# A nanobody against the response regulator MtrA

The binder covers a patch of MtrA, a DNA-binding response regulator from Pseudomonadota. The patch comprises one helix bearing both hydrophobic side chains and glutamates, a nearby loop, and the start of another helix. All structures and binding outcomes here come from computer prediction, not measurement.

Target sequence: MREPPAMPRSHRQRVKTILVVDDELASAEVLSLILEEEGYRTFCAANGQQGLARVRDVRPHLVVLDYMMPVMNGAEMGAALRASADTRDIRILMNSSLPEDAVRTHFSKYDAFLRKPYNVDVALTLIAKLLNGDQQLR

Starting nanobody: QVQLQESGGGLVQAGGSLRLSCAASGNTSSLRYLGWYRQAPGKEREFVAAILRSGSTVYADSVKGRFTISRDNAKNTVYLQMNSLKPEDTAVYYCASGFFQYWGQGTQVTVSS

The two are predicted to dock like this:
């Protein structure tokens, strides 16, 4: 079995992986590129079903999860992540055009909420906090 | 605050070209991304292209290979080179940033058959 070349140990140990799940793929791709400029490794998925498959493949530290998606919505994907021991500790940022109260009616076990539209710098600050929030120096 | 000003729209025959410009002013150090959106009469606004400060680009499938987005960081200006224009490209084109936080007033592009 052939593995890809490993990244340098110091770089690999510091790099966090983010999965962006949003059915508006152009928006997901823009956010992913911005996150890569911040030093994150990123992947995209167009719905919750594709999102769950990607989680198995890439094991992200954070999922940025849209609520309104076809096939499998964000509440359904979030619930699936929390149901399995392998994935229940993955951070979830709900990113929705709906008010948080409306989203919480269907799923509330996320770590943070970001209402669309949003300021990119606010999103980046929140994401950094979610990924490094147990370190007081952050 | 950031102000965005589009220019370069106009009337062009199918198969022709136009170059749109979006000049950003104000506190532009907060801009990580600039994008173009368009809205035809009776239709929802749709994404066209975006460019990050680094130069990384994203295009809608409907414009790939025909449109090119570029950025002059020294001038805080983004360009949209539109080639092989079709009547379906007729729309008001808007420059935007901050995932819809900042918008220009729009510039009309009309492609005649």
């Amino acid at each position: 079995m052939r593995e890809p070349p490993a990244m340098p140990r110091s770089h690999r140990q510091r790099v966090k992986t983010i999965l962006v799940v949003d059915d508006e793929l152009a928006s997901a791709e823009v956010l992913s590129l911005i996150l890569e400029e911040e030093g994150y490794r990123t992947f995209c998925a167009a719905n919750g079903q594709q999102g769950l498959a990607r989680v198995r493949d890439v094991r992200p530290h954070l999922v940025v999860l849209d609520y309104m998606m076809p096939v499998m919505n964000g509440a359904e994907m979030g619930a699936a992540l929390r149901a399995s021991a392998d994935t229940r500790d993955i951070r979830i940022l709900m990113n929705s055009s709906l008010p948080e109260d409306a989203v919480r009616t269907h799923f509330s076990k996320y770590d943070a909420f970001l209402r669309k539209p949003y300021n990119v710098d606010v999103a980046l600050t929140l994401i950094a906090k979610l990924l490094n929030g147990d370190q007081q120096l952050r | 605050q950031v102000q965005l000003q589009e220019s370069g729209g106009g009337l062009v025959q199918a198969g022709g070209s136009l170059r749109l410009s979006c000049a950003a002013s104000g506190n532009t150090s907060s801009l990580r991304y600039l994008g173009w959106y368009r809205q035809a009469p009776g239709k929802e606004r749709e994404f066209v292209a975006a460019i990050l400060r680094s130069g990384s680009t994203v295009y809608a499938d409907s414009v790939k290979g025909r449109f090119t987005i570029s950025r002059d960081n020294a001038k805080n200006t983004v360009y949209l080179q539109m080639n092989s224009l079709k009547p379906e490209d007729t729309a008001v084109y808007y420059c935007a940033s901050g995932f819809f936080q900042y918008w220009g007033q729009g510039t009309q592009v009309t492609v005649s058959s």

Numbering runs sequentially along each chain, without an antibody scheme. Every swap is in the binder, and each mutant is built from and compared with the current lead, the best design so far.

## CDR2 and the glutamate-bearing helix

What does S56R do at a CDR2 position where serine only grazes the target's Leu33? The mutant ranks better and becomes the current lead. Arg56 packs on Leu33 and forms a salt bridge with the target's Glu36, though a few packing contacts elsewhere disappear. Arginine probably suits this spot because its long stem can lie against leucine while its positive tip reaches the acid.

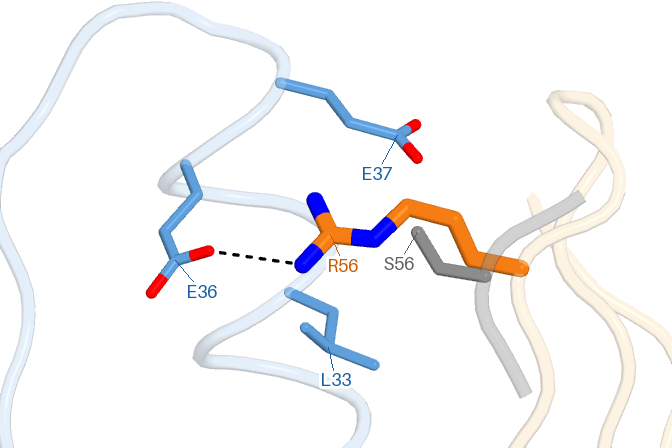
S56R beside the target's Leu33, Glu36 and Glu37, with the old side chain gray, the new one orange and target residues blue. The close-ups each come from a single predicted structure, whose polar contacts are dashed; the text counts only contacts that most of the models share.

How does R56A fare, replacing the arginine that spans the target's Leu33 and Glu36? It ranks worse. Alanine merely brushes the target's Glu37, and the loss of both packing and charge pairing is the likely cost.

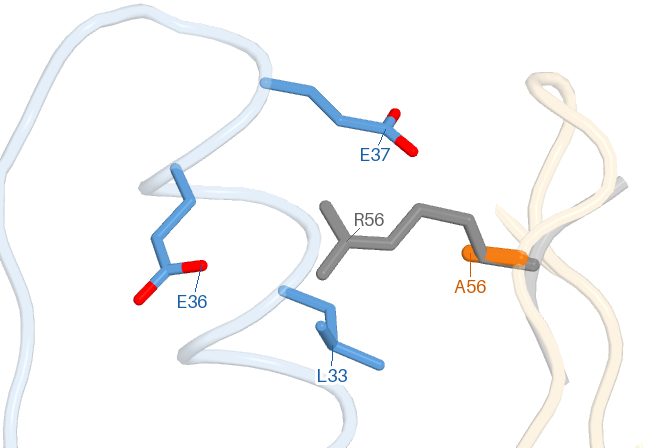
R56A with the target's Leu33, Glu36 and Glu37.

## CDR1, CDR2 and CDR3 on the hydrophobic face

What follows from Y33W and L52W together, where the binder's Tyr33 rests on the target's Val30 and its Leu52 on Leu33 and Ile34? The mutant ranks far worse. No reliable binding arrangement is predicted. Two tryptophans may crowd the helix, but neither can be blamed individually.

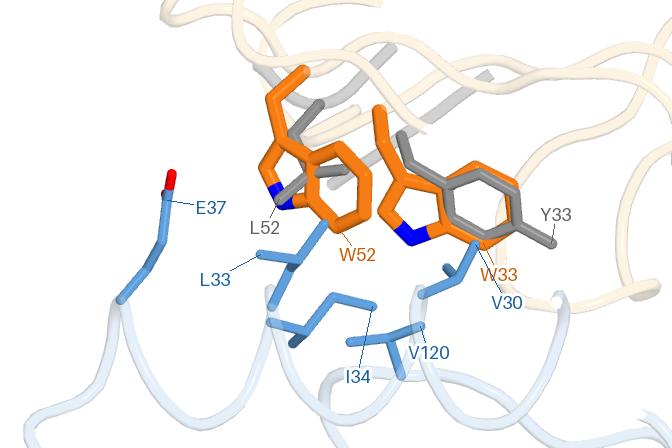
L52W and Y33W with the target's Val30, Leu33, Ile34, Glu37 and Val120.

Does F99M matter in CDR3, where phenylalanine contacts the target's Val30, Leu31, Ile34, Tyr118 and Val120? The ranking is about the same, so Phe99 stays. Methionine keeps Tyr118 and Val120 and adds Ser27, which the binder's Phe100 now touches too. A sizeable, flexible hydrophobic chain apparently can substitute for the ring.

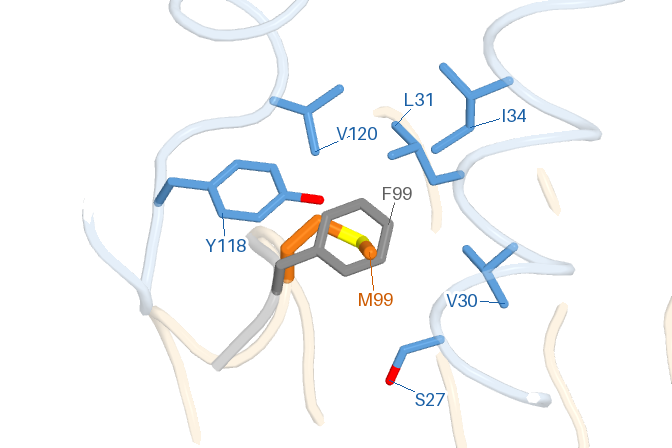
F99M with the target's Ser27, Val30, Leu31, Ile34, Tyr118 and Val120.

And L52V, which shortens the side chain lying on the target's Leu33 and Ile34? This mutant ranks better and takes over as the current lead. Val52 packs on Leu33 and Glu37, while the binder's Arg32 and Tyr33 gain contact with Ile34. The smaller residue may let CDR1 settle closer to the helix.

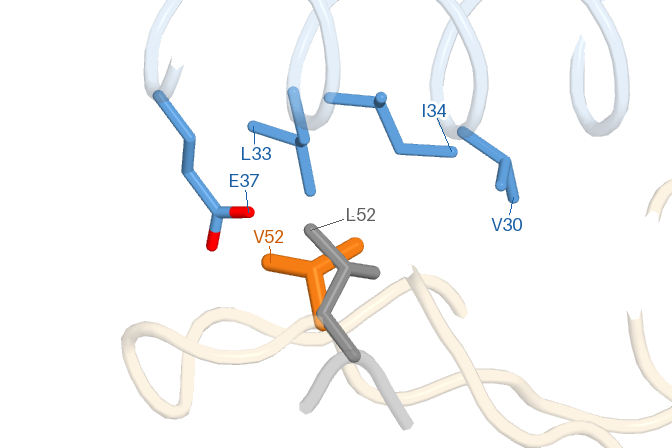
L52V with the target's Val30, Leu33, Ile34 and Glu37.

## The edges of the patch

What happens with R56S and Q101S, when Arg56 pairs with the target's Glu36 and Gln101 in CDR3 packs on and hydrogen-bonds to its Asn119? Together they rank worse. Ser56 touches Leu33 without a salt bridge, and Ser101 hydrogen-bonds to the target backbone at Tyr118 and Asn119. The earlier serine-to-arginine comparison suggests position 56 contributes, but the effect of Q101S is not isolated.

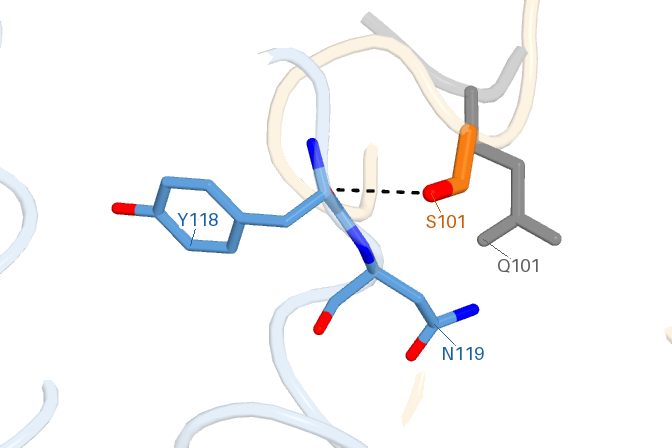
Q101S with the target's Tyr118 and Asn119.

How does R56Y compare, putting an aromatic ring where arginine meets the target's Leu33 and Glu36? It ranks far worse. Tyrosine retains Leu33 but loses the salt bridge. More distant contacts vanish too, including the hydrogen bond from the binder's Gln101 to Asn119, hinting that the whole nanobody shifts.

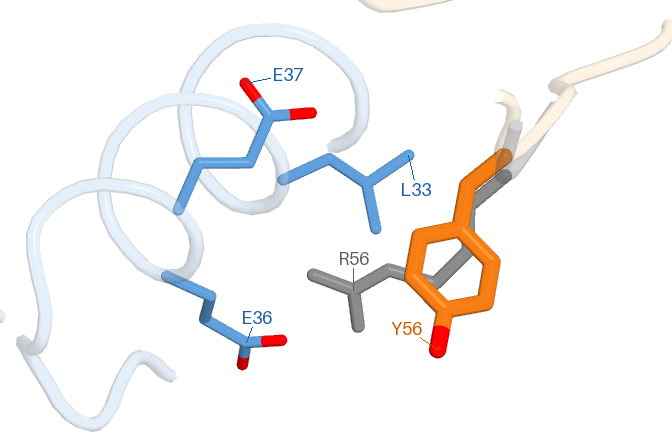
R56Y with the target's Leu33, Glu36 and Glu37.

## CDR2 along the helix

What comes of A50P and R53K, where Ala50 scarcely reaches the target's Val30 and Arg53 has a backbone hydrogen bond with its Glu37? The pair ranks far worse. Pro50 packs on Val30 and Leu33, but Lys53 only skims Glu37, and the binder's Arg32 loses Ile34, Val120 and its salt bridge to Asp121. Proline might distort the backbone, although either swap could be responsible.

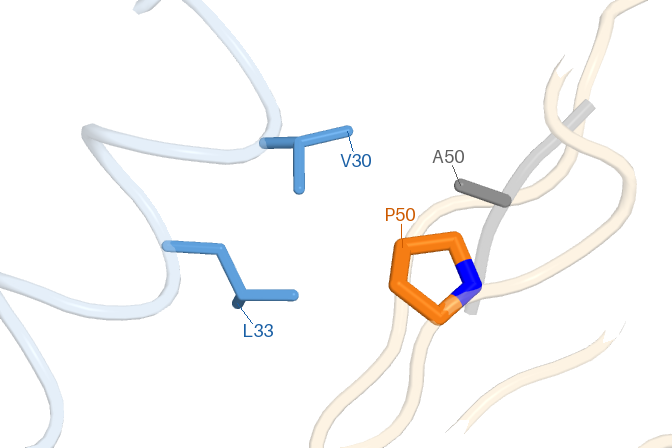
A50P with the target's Val30 and Leu33.

What about R56L, an aliphatic replacement for the arginine on the target's Leu33 and Glu36? The result ranks worse than the current lead. Leucine still packs on Leu33 but has no charge to offer Glu36, suggesting that packing alone falls short.

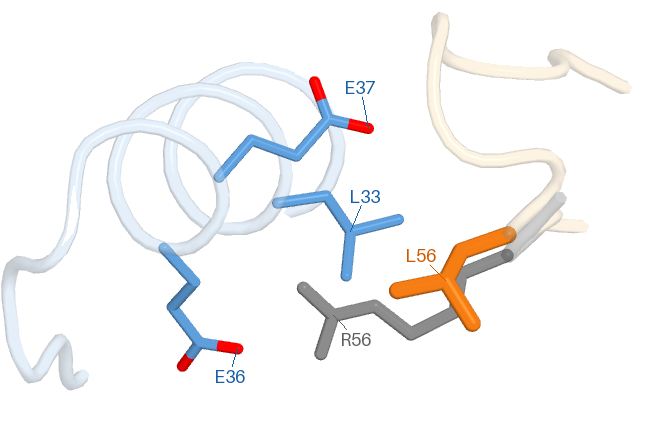
R56L with the target's Leu33, Glu36 and Glu37.

Where does R56F land, with phenylalanine replacing that same link to the target's Leu33 and Glu36? It also ranks worse. The ring keeps Leu33, the salt bridge goes, and the binder's Arg32 loses Leu124. The missing charge is again the likely cause, though the contacts do not clearly explain why tyrosine suffers more.

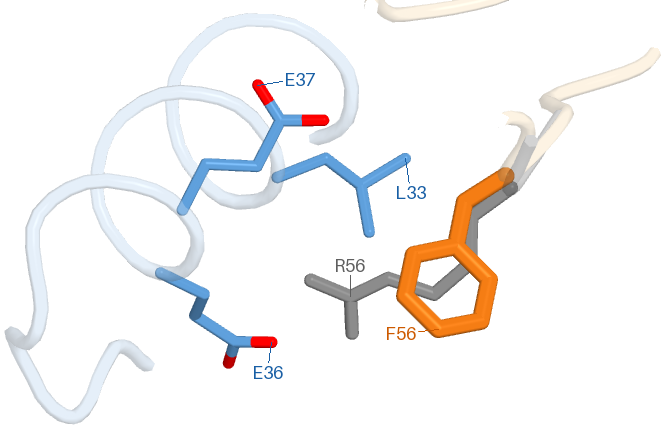
R56F with the target's Leu33, Glu36 and Glu37.

## CDR1 and CDR3 near the second helix

What do R32Y and Q101L do together? In CDR1, Arg32 packs on the target's Ile34, Val120 and Leu124 and forms salt bridges with Glu38 and Asp121, while Gln101 contacts Asn119. The mutant ranks better, and both swaps enter the current lead. Tyr32 keeps the hydrophobic contacts and trades the salt bridges for packing and a hydrogen bond with Asp121. Leu101 gives up a hydrogen bond but lies along the target's Pro117, Tyr118 and Asn119. Broader nonpolar coverage may explain the gain, which cannot be assigned to either swap alone.

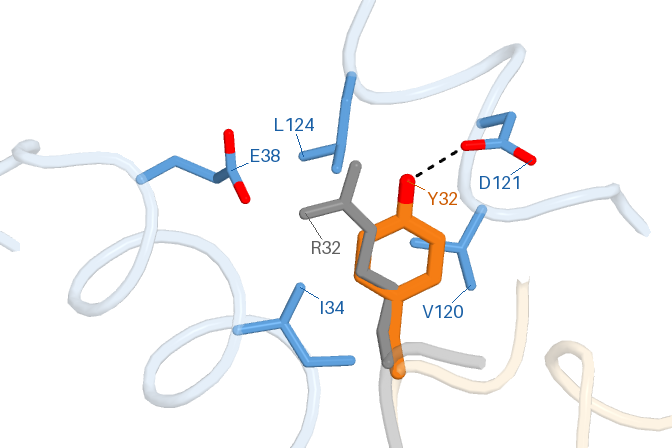
R32Y with the target's Ile34, Glu38, Val120, Asp121 and Leu124.

What is the effect of Y32N, given that tyrosine covers the target's Ile34, Val120, Asp121 and Leu124? The mutant ranks far worse. Asparagine retains only Ile34 and Val120. It is probably too short to span this site as tyrosine and arginine do.

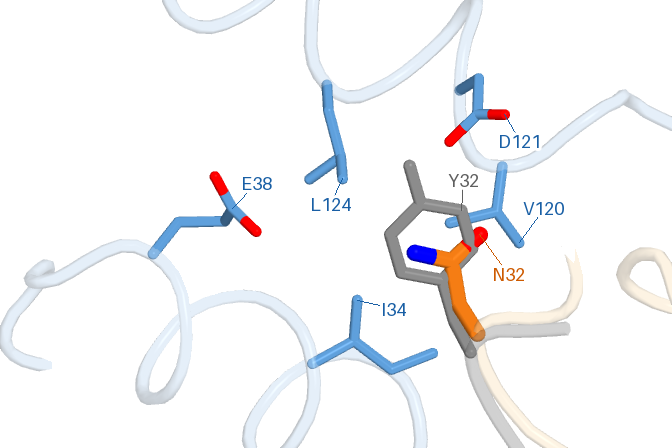
Y32N with the target's Ile34, Glu38, Val120, Asp121 and Leu124.

How about F99S, where the ring now touches the target's Ser27, Val30, Leu31, Ile34, Tyr118 and Val120? This swap ranks worse. Serine reaches only Tyr118. Since methionine is tolerated, the site appears to need hydrophobic bulk more than aromaticity.

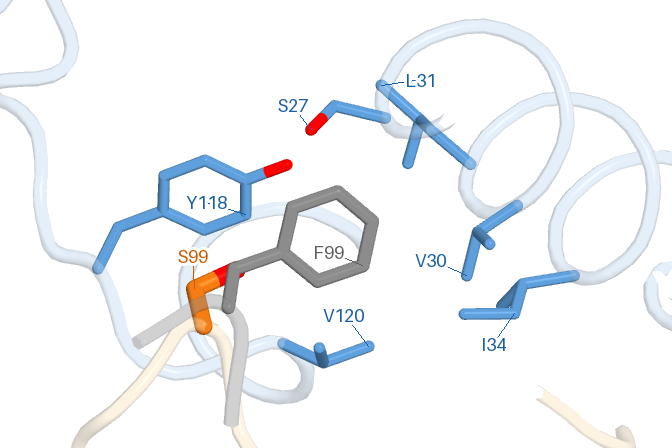
F99S with the target's Ser27, Val30, Leu31, Ile34, Tyr118 and Val120.

## CDR2 around the target's Leu33

What results from V52L and R56N, with Val52 on the target's Leu33 and Glu37, and Arg56 on Leu33 and Glu36? The combination ranks worse. Leu52 adds Ile34, and Asn56 exchanges arginine's contacts for a hydrogen bond to Glu37, while the binder's Ser54 loses its backbone hydrogen bond there. Earlier comparisons suggest both swaps could contribute, but their shares are unknown.

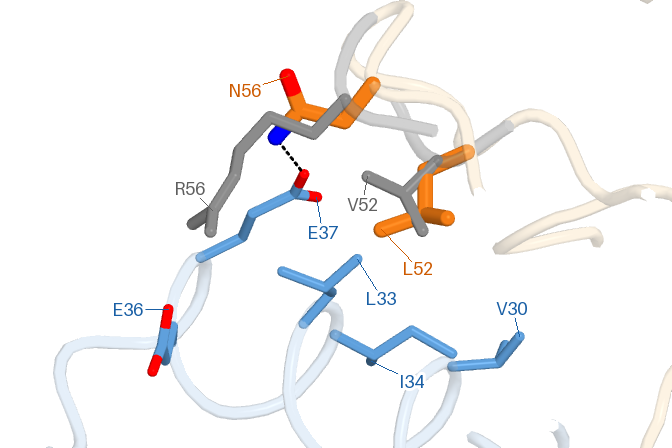
V52L and R56N with the target's Val30, Leu33, Ile34, Glu36 and Glu37.

What does V52Y change, placing a ring where valine meets the target's Leu33 and Glu37? It ranks far worse. The prediction gives no dependable docking, so there are no contacts to interpret. Limited room would fit this result, the tryptophan pair and valine's advantage over leucine.

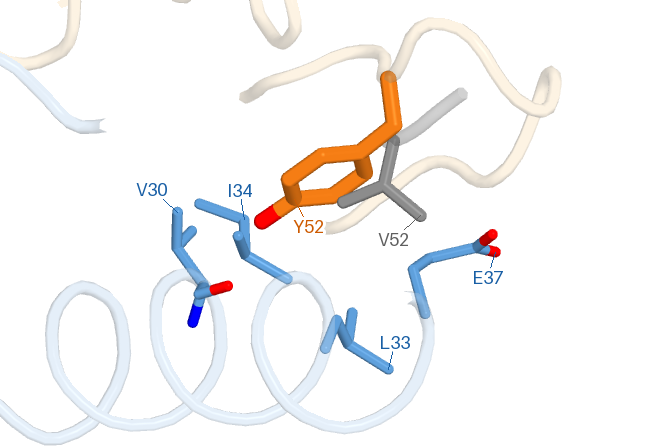
V52Y with the target's Val30, Leu33, Ile34 and Glu37.

## The whole interface

The best design carries R32Y, L52V, S56R and Q101L. It ranks far better than the starting nanobody, and its interface is predicted with confidence.

Final sequence: QVQLQESGGGLVQAGGSLRLSCAASGNTSSLYYLGWYRQAPGKEREFVAAIVRSGRTVYADSVKGRFTISRDNAKNTVYLQMNSLKPEDTAVYYCASGFFLYWGQGTQVTVSS

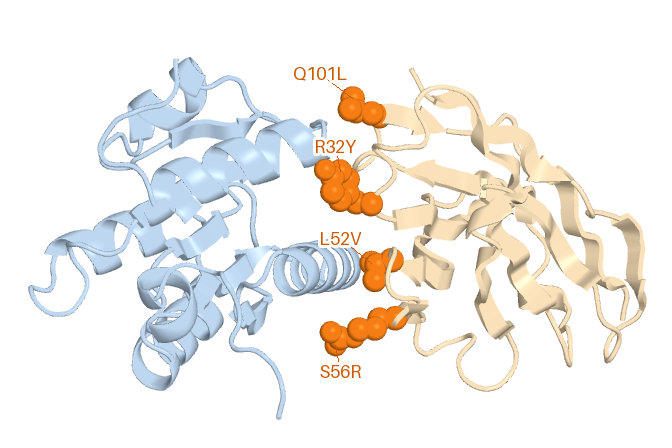
The final complex, with the target pale blue, the binder pale orange and side chains that differ from the start as orange spheres.

The predictions favor a binder that covers the target's hydrophobic patch around Val30, Ile34 and Val120 while meeting the acids at its edge. Binder position 99 needs hydrophobic bulk, from phenylalanine or methionine. Position 32 suits a large side chain reaching Leu124 and Asp121, with tyrosine there and leucine at 101 favored as a pair. Position 52 prefers compact valine, and position 56 prefers arginine, which serves both Leu33 and Glu36. The binder's Tyr33, Phe47, Ser54 and Val58 add support but are not tested singly.

The predictions argue against uncharged residues at 56, small polar ones at 32 or 99, aromatic bulk at 52, and the combination of A50P with R53K.